# A nanobody against an archaeal Mrr domain protein

A methionine on a target helix, surrounded by hydrophobic nanobody side chains, was the landmark of the starting site. The target was the restriction endonuclease type IV Mrr domain-containing protein from a Nitrososphaeria archaeon. All structures and binding outcomes here were computed, and none was measured.

Target sequence: MTFSSKDIISRILTTYLRLTCRGEQPKIKKISEEALAGEEIVVKTLREYGIGGEASSSERVRVASALIMMGVEGDRIARYLHWREFEELSAELLKEAGYTVYLDTRVRIDKKKYQIDLTAYSTGLLLVVDCKHWAKPPAYAQRRRIISMLEQRIKALAKLEGEVQVRITPIVLTLYEPRELIVEGYLYVPLRRITGFIEWFQNNYPHIRCIKTNVSLEKLKESSRRIISKSRFNDV

Starting nanobody: QVQLQESGGGLVQAGGSLRLSCAASGSISRIHLMGWYRQAPGKQREFVAISLGRLKIYAGSVKGRFTISRDNAKNTVYLQMNSLEPEDTAVYYCNVVYGFSDYWGQGTQVTVSA

Folding the sequences together gives this model.
Amino acid sequence: MTFSSKDIISRILTTYLRLTCRGEQPKIKKISEEALAGEEIVVKTLREYGIGGEASSSERVRVASALIMMGVEGDRIARYLHWREFEELSAELLKEAGYTVYLDTRVRIDKKKYQIDLTAYSTGLLLVVDCKHWAKPPAYAQRRRIISMLEQRIKALAKLEGEVQVRITPIVLTLYEPRELIVEGYLYVPLRRITGFIEWFQNNYPHIRCIKTNVSLEKLKESSRRIISKSRFNDV
Amino acid sequence: QVQLQESGGGLVQAGGSLRLSCAASGSISRIHLMGWYRQAPGKQREFVAISLGRLKIYAGSVKGRFTISRDNAKNTVYLQMNSLEPEDTAVYYCNVVYGFSDYWGQGTQVTVSA
Repeated sequence: MTFSSKDIISRILTTYLRLTCRGEQPKIKKISEEALAGEEIVVKTLREYGIGGEASSSERVRVASALIMMGVEGDRIARYLHWREFEELSAELLKEAGYTVYLDTRVRIDKKKYQIDLTAYSTGLLLVVDCKHWAKPPAYAQRRRIISMLEQRIKALAKLEGEVQVRITPIVLTLYEPRELIVEGYLYVPLRRITGFIEWFQNNYPHIRCIKTNVSLEKLKESSRRIISKSRFNDV
Repeated sequence: QVQLQESGGGLVQAGGSLRLSCAASGSISRIHLMGWYRQAPGKQREFVAISLGRLKIYAGSVKGRFTISRDNAKNTVYLQMNSLEPEDTAVYYCNVVYGFSDYWGQGTQVTVSA
């Protein structure tokens, strides 16, 4: 007899994510049966993760965040998330890593409009983030479209001139672990690894596509539909 | 680039306590994913506790008994293990995620006797 040594919390949370991906509200008994876990621990686990059973996107994002931190393979998570949920997950993890996150930024430059779904700022680094919840690496044509879009976005942000010195850096956030982390100067960053990215970037900067310029964070804030950051009363 | 030194393992009777330490060398910000994993003989390595900033996640088998914490000034992460059970016997590994690499300690043996 061969049993998986997979943690019971991981099984419960993964099962919840799978059973709710179409908006259904699964019964505790069904979660228990499919996770191979007692109903009592299922209820306790869902309560501890703030899950009321409504299958809301916020509940599902909290679950996905925990699974990513536990090291659950990104392809197992990606198949149960919608792209908007991956964007919210990415924003939450970037916030926890100390970034100020700007969502749905709309910039008008020379009568052209640009929409940037996710931008993140910390310590002189301004990330322009493309969130891809793919389970597998993209085909060549898809990569070229992503690069073209990222180039337009970083150039548009560079036109928000101001006093804050930044390196505007395009990145692709993925759930999978890419074979090549730098492709044609563009970063493909597994979401799990974003927490230490600032320090890594400082050591590897000369090989990474970026625009060094001065921007207005106030204009960025005013152009963004939503801003996510930690409290101004910092802990250490 | 990052090196981890673990300490605090040993032999303890069931119901006892141990505190594991993992000191990280190198320049690591206080905002990084770090954790503890364990591996018993003949079993796969499993997570024990993981920390990202103020967010902490524990394996179901240790929740309420183990506490992960850190001292950012010393670049050190701790695992306080209370109410130890024989099933906690394993080699405990520290993990730090920095850049595109996972860094692992060499492990420290924890043995819990009945």

Numbering runs sequentially along each chain, not by an antibody scheme, and residues are the nanobody's unless marked as the target's. Initially, L33, I50, L52, L55 and I57 gathered around target M69, while F100 lay against target L181, L187, V189, R193 and W200. Each mutant was built on and compared with the baseline, the best design up to that point.

## R30K/D102E

In the R30K/D102E mutant, predicted recognition of the target was far poorer. R30 in CDR1 had lacked a steady partner, whereas D102 in CDR3 had formed salt bridges with target R192 and R193. The mutant could not be placed reliably. The longer glutamate may have fitted those arginines badly, but neither mutation was tested alone.

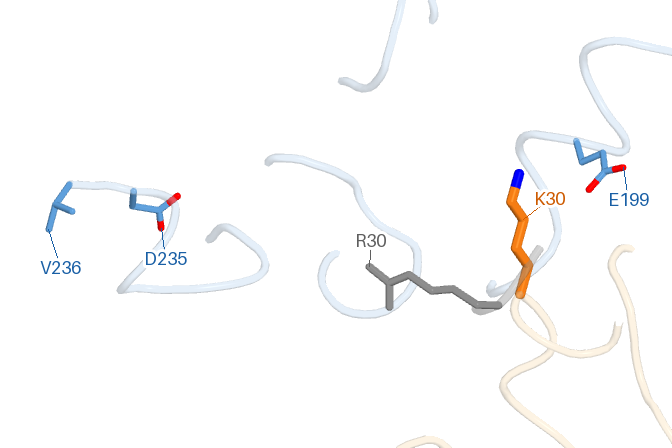
R30K near target E199, D235 and V236, with the old side chain gray, the new one orange and target residues blue. Only one of the repeated predictions is pictured each time, with dashes for its possible hydrogen bonds; the description keeps to bonds found in a majority of the models.

## L33Q/I50Q

All told, L33Q/I50Q was predicted to bind more strongly, and it became the baseline. In CDR1, L33 had rested against target M69 and R192, while Q33 hydrogen-bonded to target T195. In CDR2, Q50 kept isoleucine's contact with target M69 but not M70. Elsewhere, H32 reached target A97, and the R54 backbone bonded to target E96. Glutamine's amide plausibly suited the polar edge of this patch, though the credit belonged to the pair.

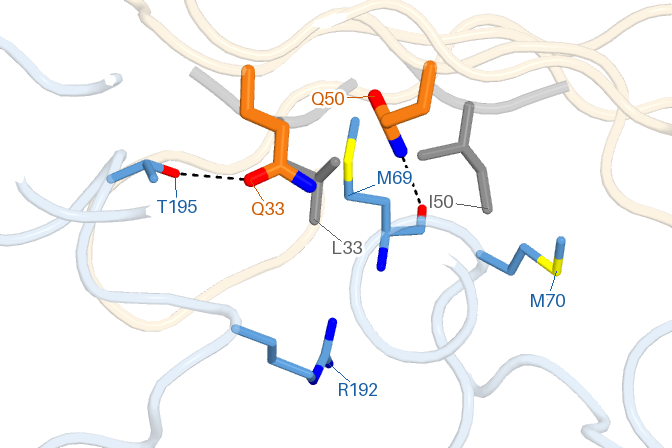
L33Q/I50Q with target M69, M70, R192 and T195.

## R54L/Y58W

The thing to know about R54L/Y58W was that it greatly weakened the modelled interaction. In CDR2, R54 and Y58 had hydrogen-bonded through their backbones to target E96 and Y49, respectively. No dependable arrangement emerged for the mutant. Backbone bonds can survive a side-chain swap, so these contacts did not explain the loss.

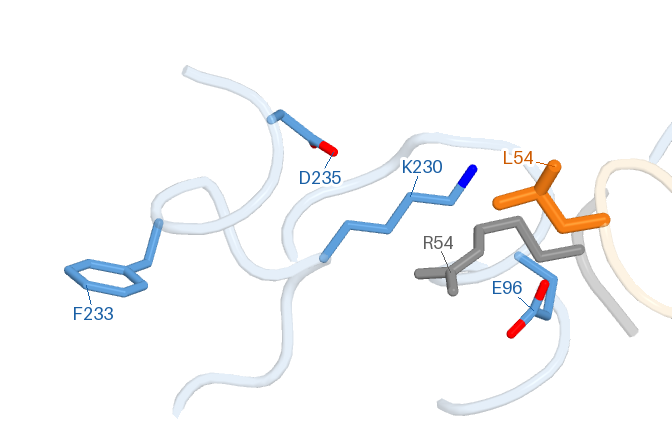
R54L with target E96, K230, F233 and D235.

## R30K/I31N/G53Y

In R30K/I31N/G53Y, computed recognition was better, and all three mutations were carried forward. The nanobody shifted on the target. Where I31 had no steady contact, N31 lay against target A97, bonded through its backbone to target T195 and G196, and hydrogen-bonded to target E199. Y53 covered target E96, A97 and T195, apparently filling space that glycine had left empty. R30 had grazed target E199, while K30 sat near the like-charged target K230. Q33 also moved its hydrogen bond from target T195 to the backbone of target M69. The individual contributions could not be separated.

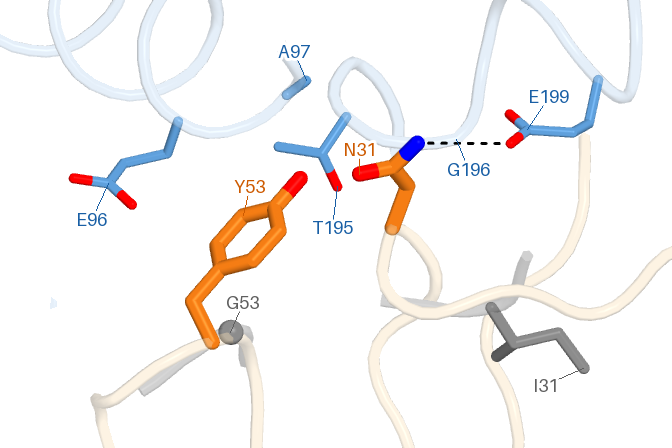
I31N/G53Y with target E96, A97, T195, G196 and E199, the old nanobody laid onto the new pose.

## I57V

Overall, I57V was predicted to bind far more strongly, and it joined the baseline. This CDR2 side chain, now one carbon smaller, still met target A66, M69 and M70 but no longer reached target Y49. W104 also lost contact with target M1. Valine probably covered the hydrophobic patch without crowding the tyrosine.

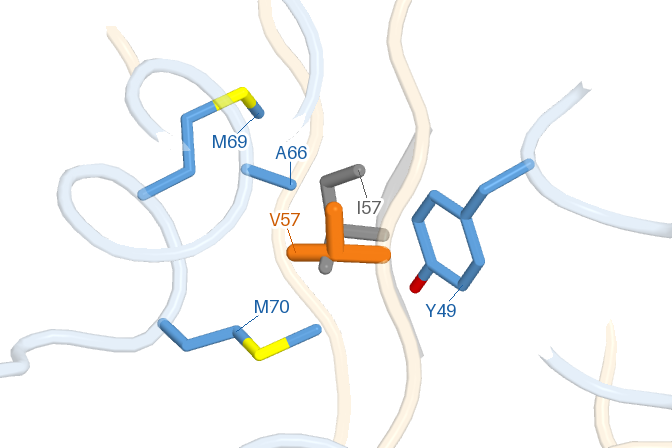
I57V with target Y49, A66, M69 and M70.

## N31I/Y53G/V57I

The main point about N31I/Y53G/V57I was that it sharply weakened the predicted interaction. The nanobody shifted, and I31 lost asparagine's contacts with target A97, T195 and G196. G53 only skimmed target E96 and K230, where tyrosine had covered target E96 and T195. I57 again reached target Y49. K30 remained, so it was not enough to preserve the earlier gains.

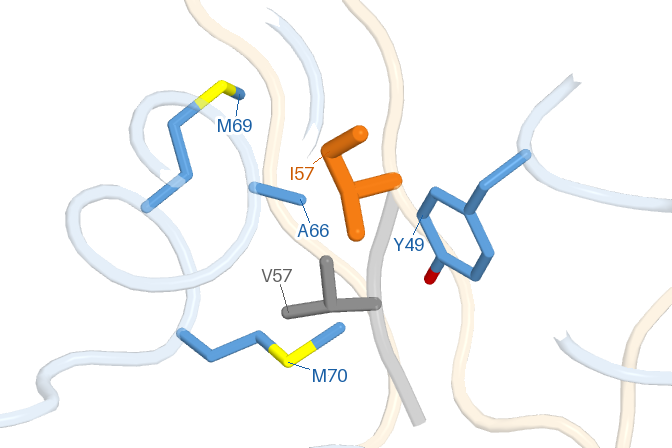
V57I with target Y49, A66, M69 and M70.

## Q33L/Y53V/S101P

With Q33L/Y53V/S101P, modelled recognition was much poorer. L33 touched target M69 and R192 but could not make glutamine's hydrogen bond to the target backbone. V53 fell short of target E96 and T195. In CDR3, proline, which has no backbone NH, lost the bond from S101 to target R193. Any of these losses could have outweighed the new contacts made by H32 and L52.

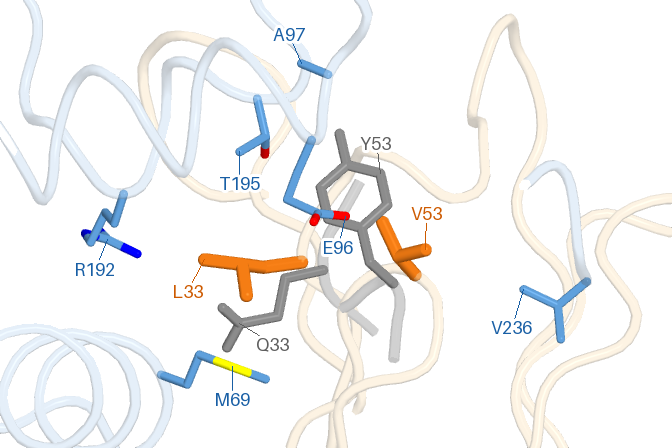
Q33L/Y53V with target M69, E96, A97, R192, T195 and V236.

## K30G

On balance, K30G was predicted to bind far more weakly. Glycine removed the positive charge near target K230 and made no steady contact. Y53 left target T195 as L52 reached it, and the backbone bond to target R193 passed from G99 to F100. These exchanges offered no clear explanation, although glycine may have loosened CDR1.

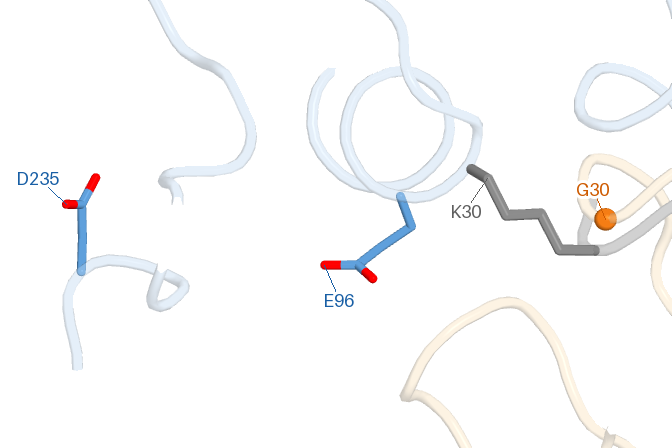
K30G with target E96 and D235.

## K56I

K56I left the predicted interaction about the same and was not kept. K56 in CDR2 had no stable partner, and I56 merely brushed target Y49, suggesting a position peripheral to the interface.

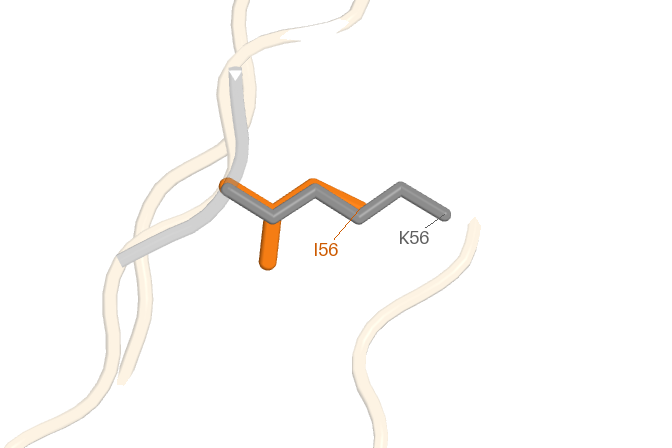
K56I, with no target residue close enough to be drawn.

## Q50Y/Y98I

In the Q50Y/Y98I mutant, expected recognition was far poorer. Q50 had leaned on target M69, while Y98 in CDR3 had scarcely reached target R193. The mutant's placement was too uncertain to assign contacts. A bulky ring at position 50 may have crowded the methionine, but Y98I could also have been responsible.

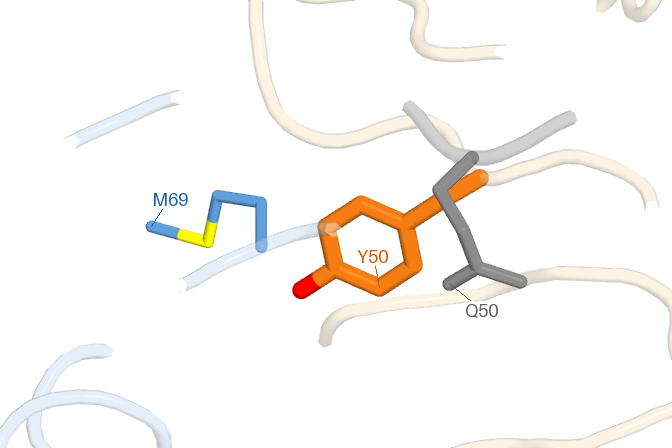
Q50Y with target M69.

## N31T/Q33W/Y98K

All told, N31T/Q33W/Y98K was computed to bind much more weakly. T31 held target T195 but gave up target A97 and G196. W33 lost the bond to the backbone of target M69, while spreading over target I68, M69 and R192 and bonding to target R192 and T195. K98 replaced a glancing contact with target R193 by a salt bridge to target E199. H32, Y53 and V97 all lost packing, so the additions may have come at the expense of the surrounding fit.

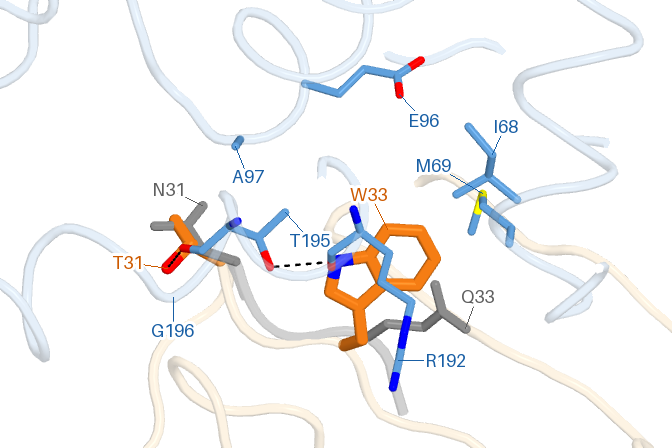
N31T/Q33W with target I68, M69, E96, A97, R192, T195 and G196.

## V57L

The thing to know about V57L was that it greatly weakened the modelled interaction. Leucine kept valine's contacts with target A66, M69 and M70 and, like isoleucine, extended to target Y49. Q50 lost target M69, and G99 lost its backbone bond to target R193. Both larger side chains thus fared far worse than valine, suggesting a tight size limit.

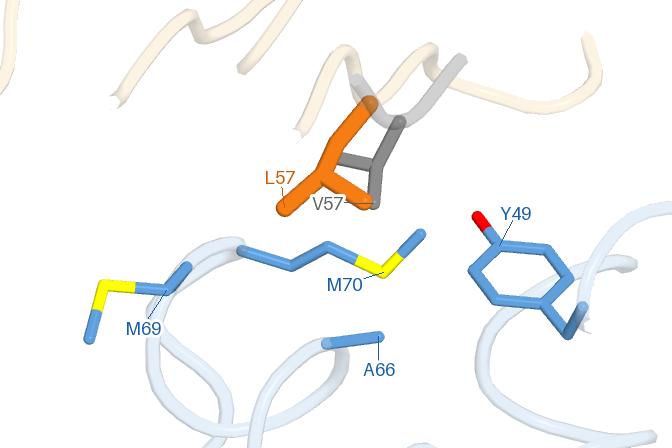
V57L with target Y49, A66, M69 and M70.

## A59N/V97E

In A59N/V97E, predicted recognition fell steeply. A59 in CDR2 had lightly touched target D7 and I9, and V97 in CDR3 had rested against target R193. No trustworthy complex was obtained. Although glutamate can pair with arginine, it may have disrupted packing where D102 already supplied a negative charge. A59N could not be ruled out.

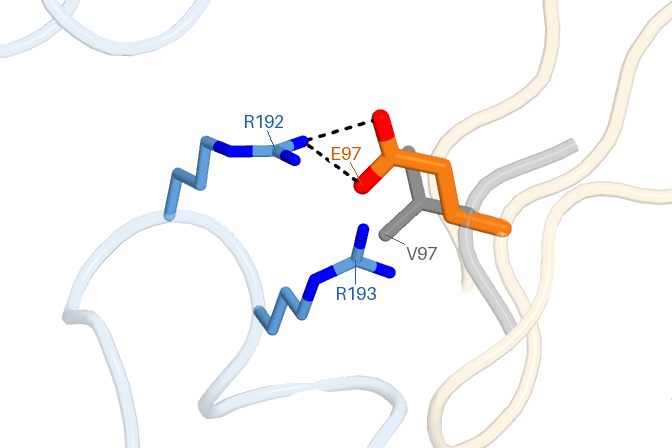
V97E with target R192 and R193.

## K30I

Overall, K30I was expected to bind far more weakly. Isoleucine removed the charge near target K230 and found no steady partner. The hydrogen bonds from N31 to target T195 and from Q33 to target M69 disappeared, as did Y53's contact with target T195, although L52, L55 and Y98 gained contacts. As with glycine, the harm appeared indirect, perhaps through the shape of CDR1.

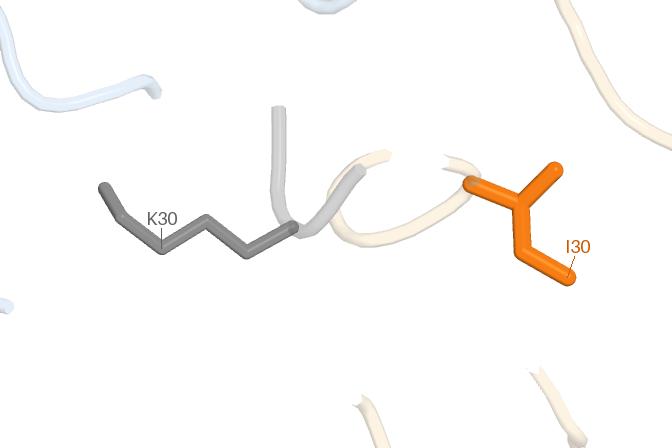
K30I, with the old nanobody laid onto the new pose and no target residue close enough to be drawn.

## The resulting design

The best design carried R30K/I31N/L33Q/I50Q/G53Y/I57V. It was predicted to bind far better than the start, with a confidently modelled interface.

Final nanobody: QVQLQESGGGLVQAGGSLRLSCAASGSISKNHQMGWYRQAPGKQREFVAQSLYRLKVYAGSVKGRFTISRDNAKNTVYLQMNSLEPEDTAVYYCNVVYGFSDYWGQGTQVTVSA

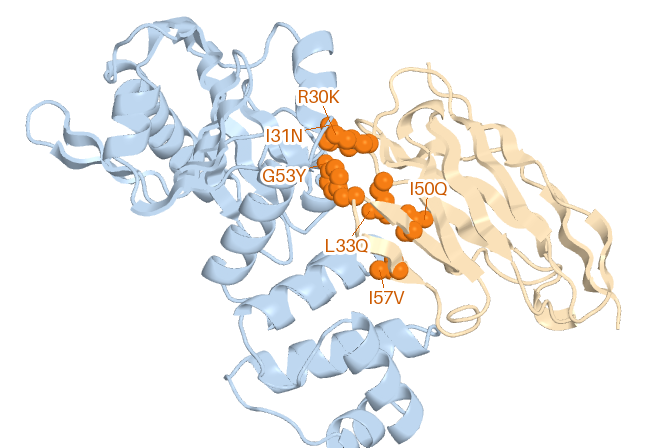
The whole final complex, with the target pale blue, the nanobody pale orange and side chains that differ from the start as orange spheres.

## What this target wanted

The predictions favored close-fitting cover over target A66, M69 and M70, supplied by F47, Q50, L52, L55 and V57. The clearest preference was for valine at 57 over isoleucine or leucine. Nearby, they favored amides at 31 and 33, with N31 along target T195 and G196 and Q33 bonded to the backbone of target M69, plus a tyrosine at 53 over target E96 and T195. Those choices, like Q50, were tested only in combinations. Lysine at 30 was preferred to glycine or isoleucine despite its positive neighbour.

In CDR3, the favored design kept aromatic F100 against target L181 and W200, small hydrophobic V97 against target R193, and acidic D102 paired with target R192 and R193. The backbones of G99 and S101 also bonded to target R193.

The predictions argued against enlarging V57 or replacing K30 just to remove its charge. Less certainly, because other mutations accompanied them, they disfavored bulky rings at 33 or 50, small residues at 53, proline at 101 and glutamate at 97 or 102.